# Side-chain preferences at an antibody interface with diphthamide biosynthesis protein 3

The target is diphthamide biosynthesis protein 3 from Basidiomycota, a small protein that helps build diphthamide, a modified histidine in translation elongation factor 2. The site spans its N-terminal segment, a short strand and helical turn rich in acidic residues, and a second strand and loops that bear cysteines.

Target sequence: MPRPNYYDEVELEDMSYDEERDLFHYPCPCGDRFEITRIQLKDAEDVARCPSCSLIIRVVFDPLDFEEDDDVAPASQIATSATPVAQAA

The binder is an antibody Fv, with starting sequence: VH: EVQLVESGGGLVQPGGSLRLSCAASGFTINDYIIHWVRQAPGKGLEWVASIFLLVGGTYYADSVKGRFTISADTSKNTAYLQMNSLRAEDTAVYYCARSSPFYGEGSPHAFDYWGQGTLVTVSS VL: DIQMTQSPSSLSASVGDRVTITCRASQSISKRLAWYQQKPGKAPKLLIYSASSLQSGVPSRFSGSRSGTDFTLTISSLQPEDFATYYCQQVNITTLRITFGQGTKVEIK

Co-folded model of the target and the binder:
Amino acid sequence: MPRPNYYDEVELEDMSYDEERDLFHYPCPCGDRFEITRIQLKDAEDVARCPSCSLIIRVVFDPLDFEEDDDVAPASQIATSATPVAQAA
Amino acid sequence: EVQLVESGGGLVQPGGSLRLSCAASGFTINDYIIHWVRQAPGKGLEWVASIFLLVGGTYYADSVKGRFTISADTSKNTAYLQMNSLRAEDTAVYYCARSSPFYGEGSPHAFDYWGQGTLVTVSS
Amino acid sequence: DIQMTQSPSSLSASVGDRVTITCRASQSISKRLAWYQQKPGKAPKLLIYSASSLQSGVPSRFSGSRSGTDFTLTISSLQPEDFATYYCQQVNITTLRITFGQGTKVEIK
Repeated sequence: MPRPNYYDEVELEDMSYDEERDLFHYPCPCGDRFEITRIQLKDAEDVARCPSCSLIIRVVFDPLDFEEDDDVAPASQIATSATPVAQAA
Repeated sequence: EVQLVESGGGLVQPGGSLRLSCAASGFTINDYIIHWVRQAPGKGLEWVASIFLLVGGTYYADSVKGRFTISADTSKNTAYLQMNSLRAEDTAVYYCARSSPFYGEGSPHAFDYWGQGTLVTVSS
Repeated sequence: DIQMTQSPSSLSASVGDRVTITCRASQSISKRLAWYQQKPGKAPKLLIYSASSLQSGVPSRFSGSRSGTDFTLTISSLQPEDFATYYCQQVNITTLRITFGQGTKVEIK
């Protein structure tokens, strides 16, 4: 299965955040910008797309930055650090 | 086989104009970025202009912006550099080169094929 | 524009020497750096792309590496055909503006 033909790979930290649209964006050489939403990142999608042309980029990010807190496995290392119940006292 | 052939160089007076051609074979220029890079005698490489046909983009070094125009005729598989208001400092060998815009294509964003160069001399 | 500072401007070496050439970018360019070899009267030839990937047909004595914004081209054992001028090149993928280092001439000692 051929992989998507990315224009490049971009770290999420290098993208800009748009609070109104709740998305990250990065300049496209066509003059528009690549976009990927917070929801897409939470769904583990890693492709940002330009709305004006066919180019795509792969977004490199840490999926743990978008994990649901309080989910089914409450022992999530980050989400449970506030008050770990596993400690007997 | 991939080949790029420049033509159109020559001697021109300051303030004059020339048009360079870069004829491509063995690939379709629509699938690549085509670049002009120049080298003044005894000096290093200087990027001049690029055309990215897939996105309709043209890009220029500040030293040539407003004076040079890059274009292409896809029916001839050829890129062009129109050079106006030429100055002595534009004297150089002009190379055309290509790069792949795609991560999975050989050597992405690097200039994997170059032409032989064409000399432009701007002198009174 | 992103500036590429290449050093040294020239060096003298003997056949068999290990040679290193350095380029520093004025800001982060990820791994988007290429190295070229140019001999007098010839067009440049691509050696390394994406900082460390060897172009097809290039001898394995050539290698590239990256540490942050510092990039290095290494020739592990210099051969007679390696006396040439070497250039680094970056591309800004958002603006498609391109910058070359000023070059390093490798001369026979």

Numbering is sequential along each chain. Binder residues carry the prefix VH or VL, and unprefixed residues belong to the target. All structures are predicted, and binding outcomes are computed from them rather than measured. Each variant is built on the running best, initially the starting design, and compared with it.

## The VH loops and the P29 contact

Provided VH Y59A and VL L96G are both present, the binder's hold on the target is predicted to loosen greatly. In the starting design, VH Y59 in CDR-H2 hydrogen-bonds to the backbone of P29, while VL L96 in CDR-L3 rests against the same proline. Alanine and glycine are too small to replace either contact. The variant cannot be placed reliably on the target, and the two mutations' effects cannot be separated.

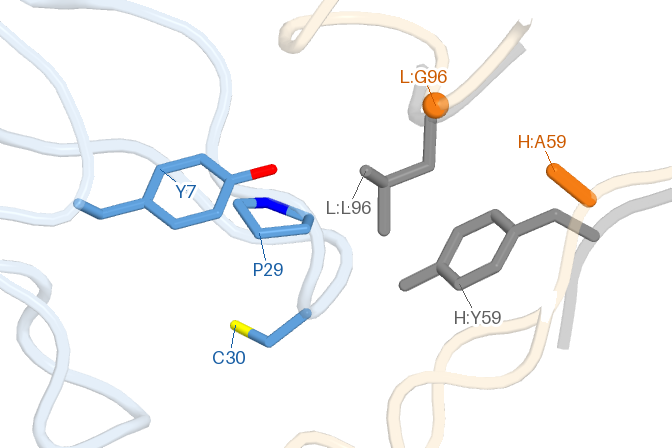
VH Y59A and VL L96G near Y7, P29 and C30, with old side chains in gray, new ones in orange and target residues in blue. Each close-up shows one of several predicted models, with close polar atoms joined by dashes; the text counts only contacts that most of the models share.

The VH L54W variant has been assessed against the running best, and its predicted binding is far worse. The original CDR-H2 leucine only grazes S54 and L55. Tryptophan yields no dependable model of the complex, so the cause is uncertain, although a bulky indole may simply lack room here.

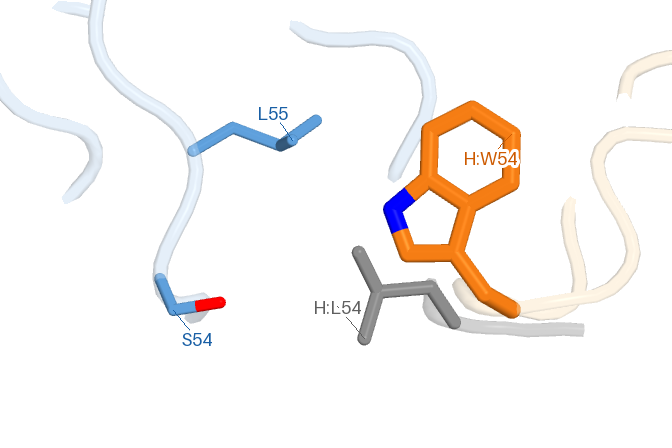
VH L54W beside target S54 and L55.

Looking at VH F102H with VH E105H, the computed binding verdict is neutral. Both CDR-H3 positions face N5. VH H102 lies against it as the phenylalanine did, whereas VH H105 gives up the glutamate's hydrogen bond and merely brushes it. The contacts of VH Y103 with Y6 and VL L96 with P29 also lapse. The bond to N5 seems dispensable in this pairing, and the starting design remains the running best.

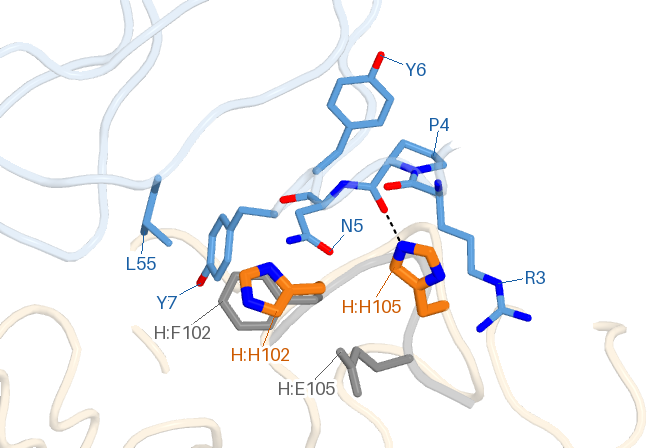
VH F102H and VH E105H along target residues R3 to Y7 and L55.

In this model, VH F52W appears to leave the binder much worse at binding the target. The CDR-H2 phenylalanine sits against Y7 and L55, and tryptophan keeps both while also reaching P29. However, VH V55 loses C30 and C53, and VH P101 loses Y7. The larger ring probably displaces its neighbors, at a cost its added contact does not repay.

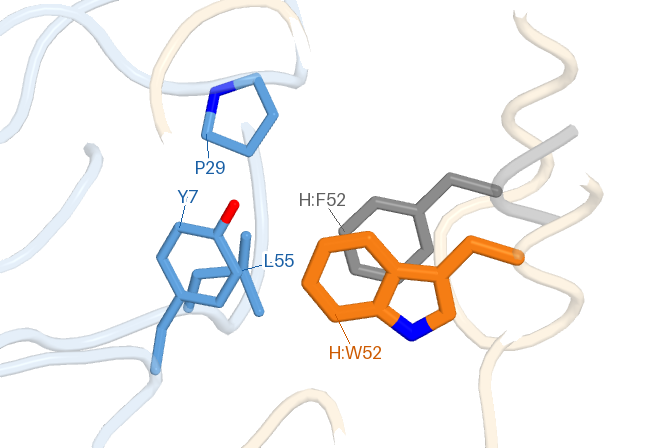
VH F52W among target Y7, P29 and L55.

According to the prediction, the VH P101I variant binds the target better than the running best, and it is carried forward. The CDR-H3 proline leans on Y7, while isoleucine only skims Y6, Y7 and L55, so direct packing does not explain the gain. Elsewhere, VH H109 gains a hydrogen bond to D8 and VL R32 one to the E9 backbone, although VH V55 leaves C53 and VL L96 leaves P29. Removing proline's backbone constraint may let the loop settle more favorably.

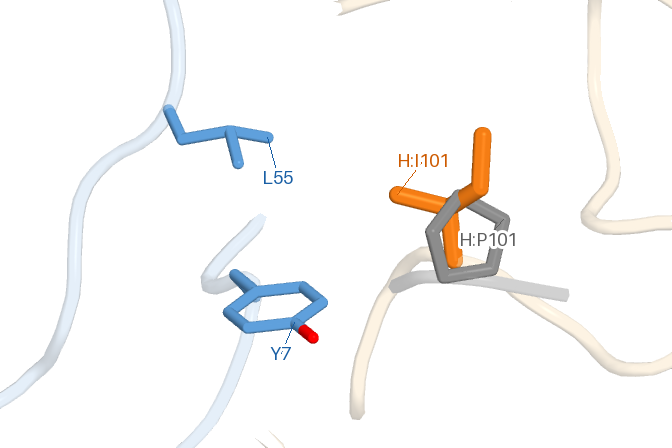
VH P101I next to target Y7 and L55.

The predicted result for VH F52I with VH Y103N is a large setback. VH I52 barely reaches P29, abandoning the phenylalanine's packing on Y7 and L55. In CDR-H3, VH N103 keeps the main-chain hydrogen bond to Y6 and adds one to Y7, but its packing shifts from Y6, D8 and E9 to Y7 and D8. Lost aromatic packing at VH 52 is a plausible cause, though neither mutation is tested alone.

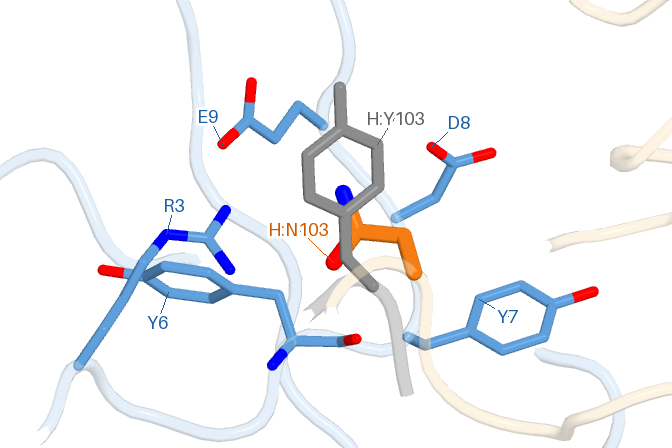
VH Y103N alongside target R3 and Y6 to E9.

## The acidic patch and the VH side of the site

Provided VL S30K is present, the binder's hold on the target is expected to tighten, and this variant becomes the running best. The CDR-L1 serine makes no lasting contact, whereas lysine forms salt bridges with E11 and D14. A long, positively charged side chain suits this acidic patch and probably extends the interface to carboxylates that serine cannot reach. VH V55 also regains C53, while VH Y103 loses its packing on Y6.

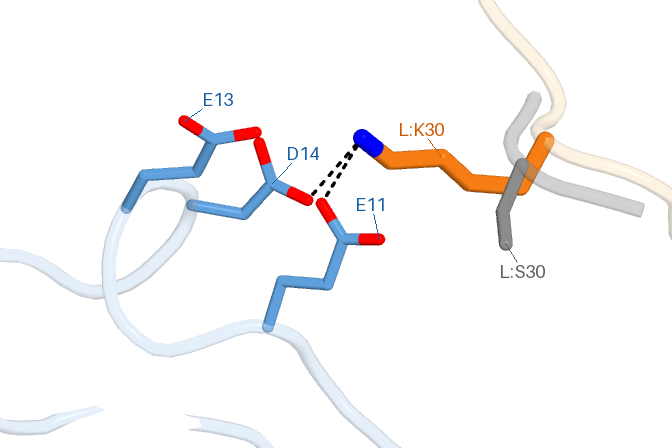
VL S30K facing target E11, E13 and D14.

Set against the running best, the VH Y59R variant is predicted to bind far worse. Arginine does not reproduce the tyrosine's hydrogen bond to the P29 backbone and only grazes C28 and P29. The disturbance reaches VL, where VL I93 loses both its backbone hydrogen bond and its packing with Y7. The rigid phenol may help fix the binder's orientation in a way that a flexible hydrogen-bond donor cannot.

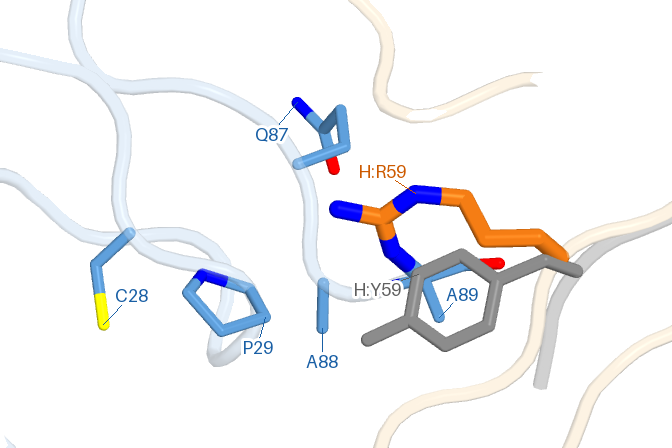
VH Y59R with target C28, P29 and Q87 to A89, the old binder being laid onto the new pose.

For VH F102Y, the computed verdict on binding is neutral, and the mutation is not retained. Tyrosine lies against N5 just as phenylalanine does, and its hydroxyl finds no hydrogen-bonding partner on the target. As with the earlier histidine, a more polar ring seems to be tolerated without benefit.

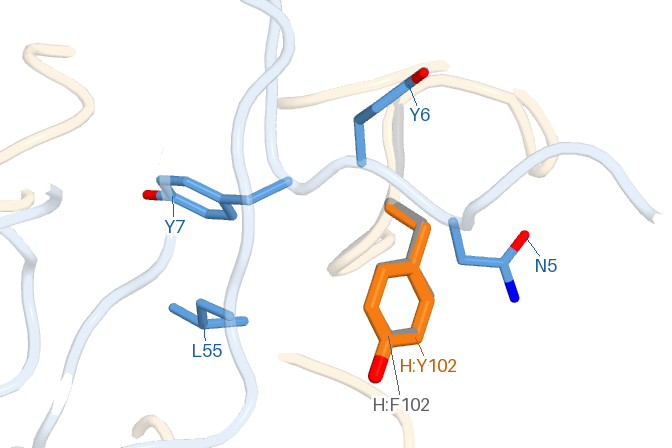
VH F102Y near target N5, Y6, Y7 and L55.

In this model, VH V55I together with VH Y103I appears to leave the binder better at binding the target, and both are carried forward. In CDR-H2, isoleucine keeps the valine's contacts with C30, C53 and L55 and adds P29, which VH F52 relinquishes. VH I103 preserves the main-chain bond to Y6 and packs on Y6 as well as D8 and E9. VH F102 also gains Y6, and VH H109 settles against D8. Closer nonpolar packing is a likely explanation, but neither mutation can be credited alone.

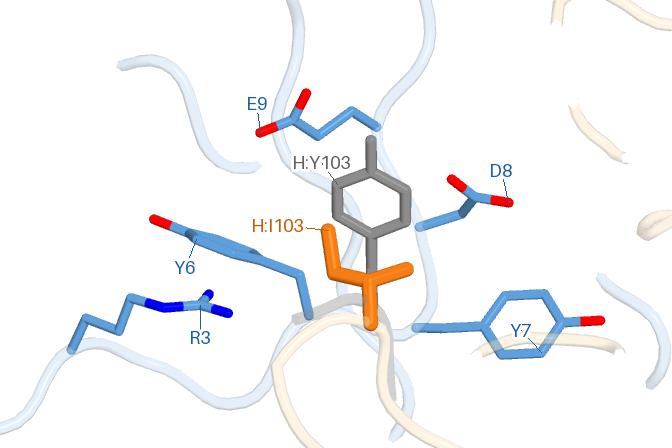
VH Y103I alongside target R3 and Y6 to E9.

According to the prediction, VH F102Y on this new background binds about as well as the running best, which is unchanged. Either ring now contacts both N5 and Y6. The ring itself appears to do the work, with the hydroxyl again adding nothing evident.

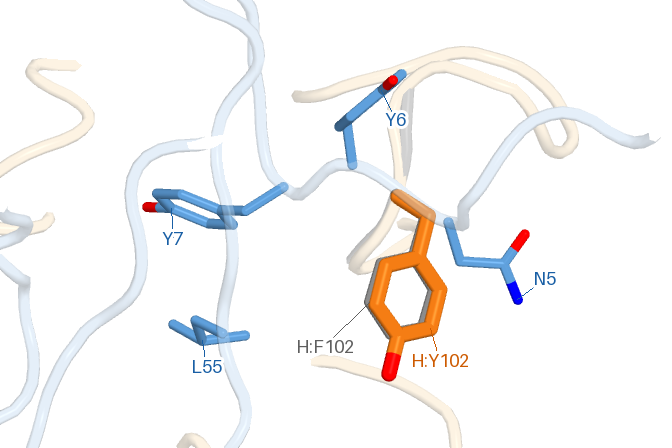
VH F102Y with target N5, Y6, Y7 and L55.

## The segment around Y7 and D8

In summary, VL I93E is a predicted setback. The CDR-L3 isoleucine packs against Y7, D8 and Y26, and its backbone hydrogen-bonds to Y7. Glutamate retains only Y26, while VH H109 loses D8 and VL K30 loses its salt bridge to E11. A carboxylate is probably a poor match for a partly aromatic surface that already carries the negative charge of D8.

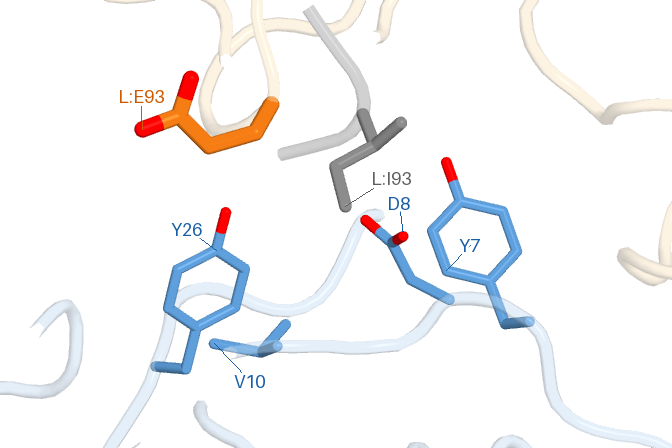
VL I93E among target Y7, D8, V10 and Y26.

With VH G104Y present, the binder's hold on the target is predicted to stay about the same. The CDR-H3 glycine scarcely meets R3, whereas tyrosine packs against R3 and Y6 and hydrogen-bonds to E9. The contacts do not explain why these additions bring no gain, and the glycine is kept.

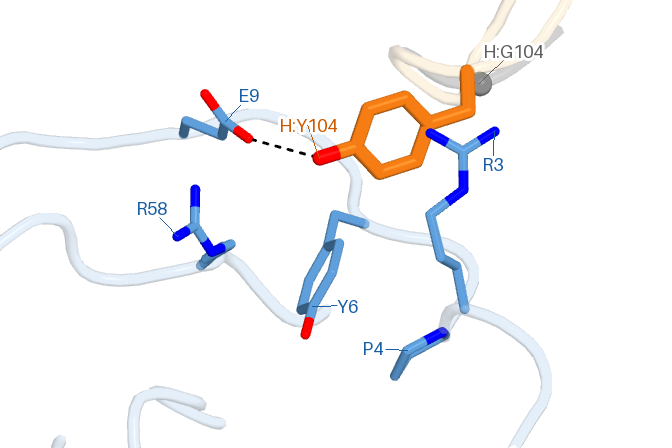
VH G104Y near target R3, P4, Y6, E9 and R58.

The variant combining VL R32Y and VL I93L is judged equivalent to the running best in predicted binding, and is not adopted. In CDR-L1, arginine's salt bridge to D8 and hydrogen bond to the E9 backbone give way to a tyrosine that packs on and hydrogen-bonds to D8. VL K30 picks up both of the arginine's former interactions, which may compensate. VL L93 keeps the isoleucine's contacts with Y7 and D8 but loses Y26.

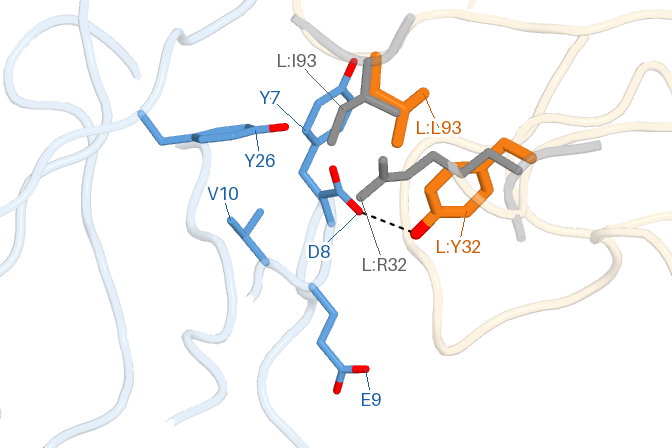
VL R32Y and VL I93L with target Y7 to V10 and Y26.

Looking at VL I93L alone, the computed verdict is again neutral, so isoleucine stays. Leucine preserves the backbone bond to Y7 and the packing on Y7 and D8, without Y26. As in the double mutant, VH H109 trades D8 for the Y7 backbone and VH I103 leaves E9. Set beside the glutamate variant, this suggests that nonpolar contact with Y7 and D8 matters more than reaching Y26, and that VL R32Y makes little net difference alongside the leucine.

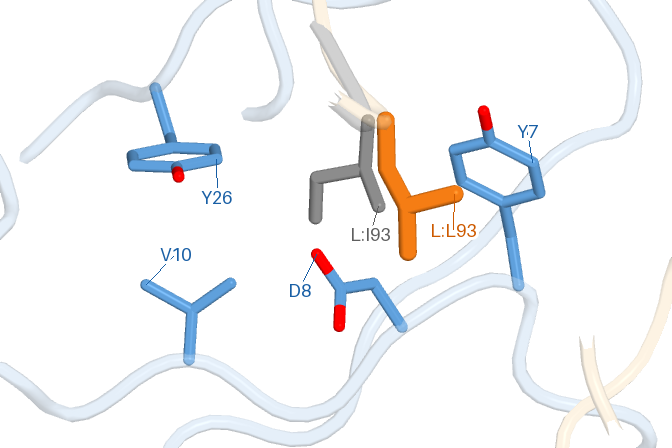
VL I93L among target Y7, D8, V10 and Y26.

## CDR-H2 and the cysteine-bearing loops

In this model, VH I55P appears to make the binder far worse at binding the target. Proline touches the same residues as isoleucine, namely P29, C30, C53 and L55. Nearby, however, VH F52 moves from Y7 and L55 to P29, and VH H109 loses its hydrogen bond to D8. Proline restricts the backbone and lacks an amide hydrogen, so it may distort CDR-H2 in a way that valine and isoleucine do not.

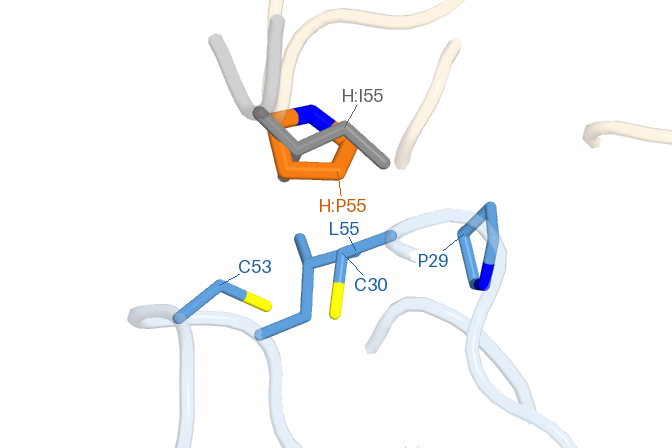
VH I55P against target P29, C30, C53 and L55.

According to the prediction, the VH Y59L variant binds the target worse than the running best. Leucine has no group with which to replace the tyrosine's hydrogen bond to the P29 backbone, and it makes no stable contact. VH F52 again leaves Y7 and L55 for P29. Together with the arginine and alanine variants, this points to a need for tyrosine's reach and hydroxyl.

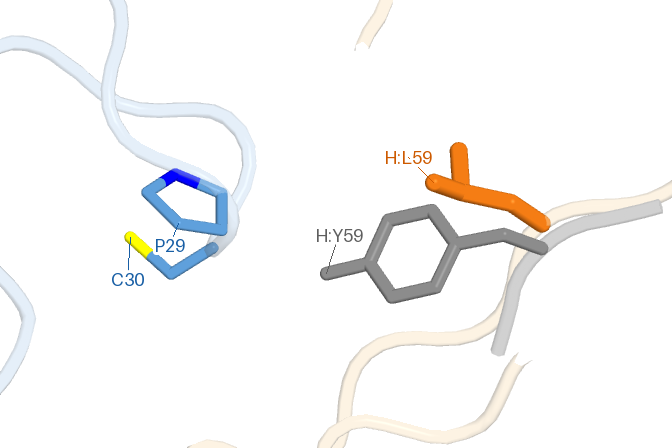
VH Y59L beside target P29 and C30.

## The interface as a whole

The best design overall carries VH V55I, VH P101I, VH Y103I and VL S30K. It is predicted to bind far better than the starting design, and its interface is modelled with confidence.

Final sequence: VH: EVQLVESGGGLVQPGGSLRLSCAASGFTINDYIIHWVRQAPGKGLEWVASIFLLIGGTYYADSVKGRFTISADTSKNTAYLQMNSLRAEDTAVYYCARSSIFIGEGSPHAFDYWGQGTLVTVSS VL: DIQMTQSPSSLSASVGDRVTITCRASQSIKKRLAWYQQKPGKAPKLLIYSASSLQSGVPSRFSGSRSGTDFTLTISSLQPEDFATYYCQQVNITTLRITFGQGTKVEIK

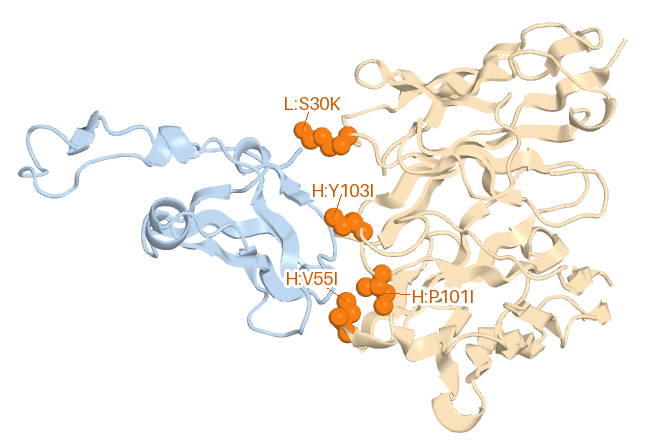
The whole final complex, with the target in pale blue, the binder in pale orange and side chains that differ from the start as orange spheres.

Around Y7, L55 and the cysteine-bearing loops, the predictions favor closely fitted nonpolar side chains: phenylalanine at VH 52, isoleucine at VH 55, and isoleucine or leucine at VL 93. They also favor tyrosine at VH 59, hydrogen-bonded to the P29 backbone, with VL T94 and VL L96 packing nearby in the final model.

Along the N-terminal segment, the predictions favor isoleucine over proline at VH 101 and accept several aromatic rings at VH 102. VH 103 pairs with the Y6 backbone, and isoleucine is supported there in combination with VH I55. The acidic stretch favors lysine at VL 30, facing E11 and D14. D8 is met by VH H109 and VL R32, although neither contact appears indispensable.

The predictions argue against tryptophan at VH 52 or VH 54, proline at VH 55, glutamate at VL 93, and the tested replacements of VH Y59. They also disfavor shrinking VH 52 and VH 103 together. Extra contacts alone, as at VH 104, bring no expected gain, and the favored design adds complementary charge and packing while keeping VH F52 and VH Y59 engaged.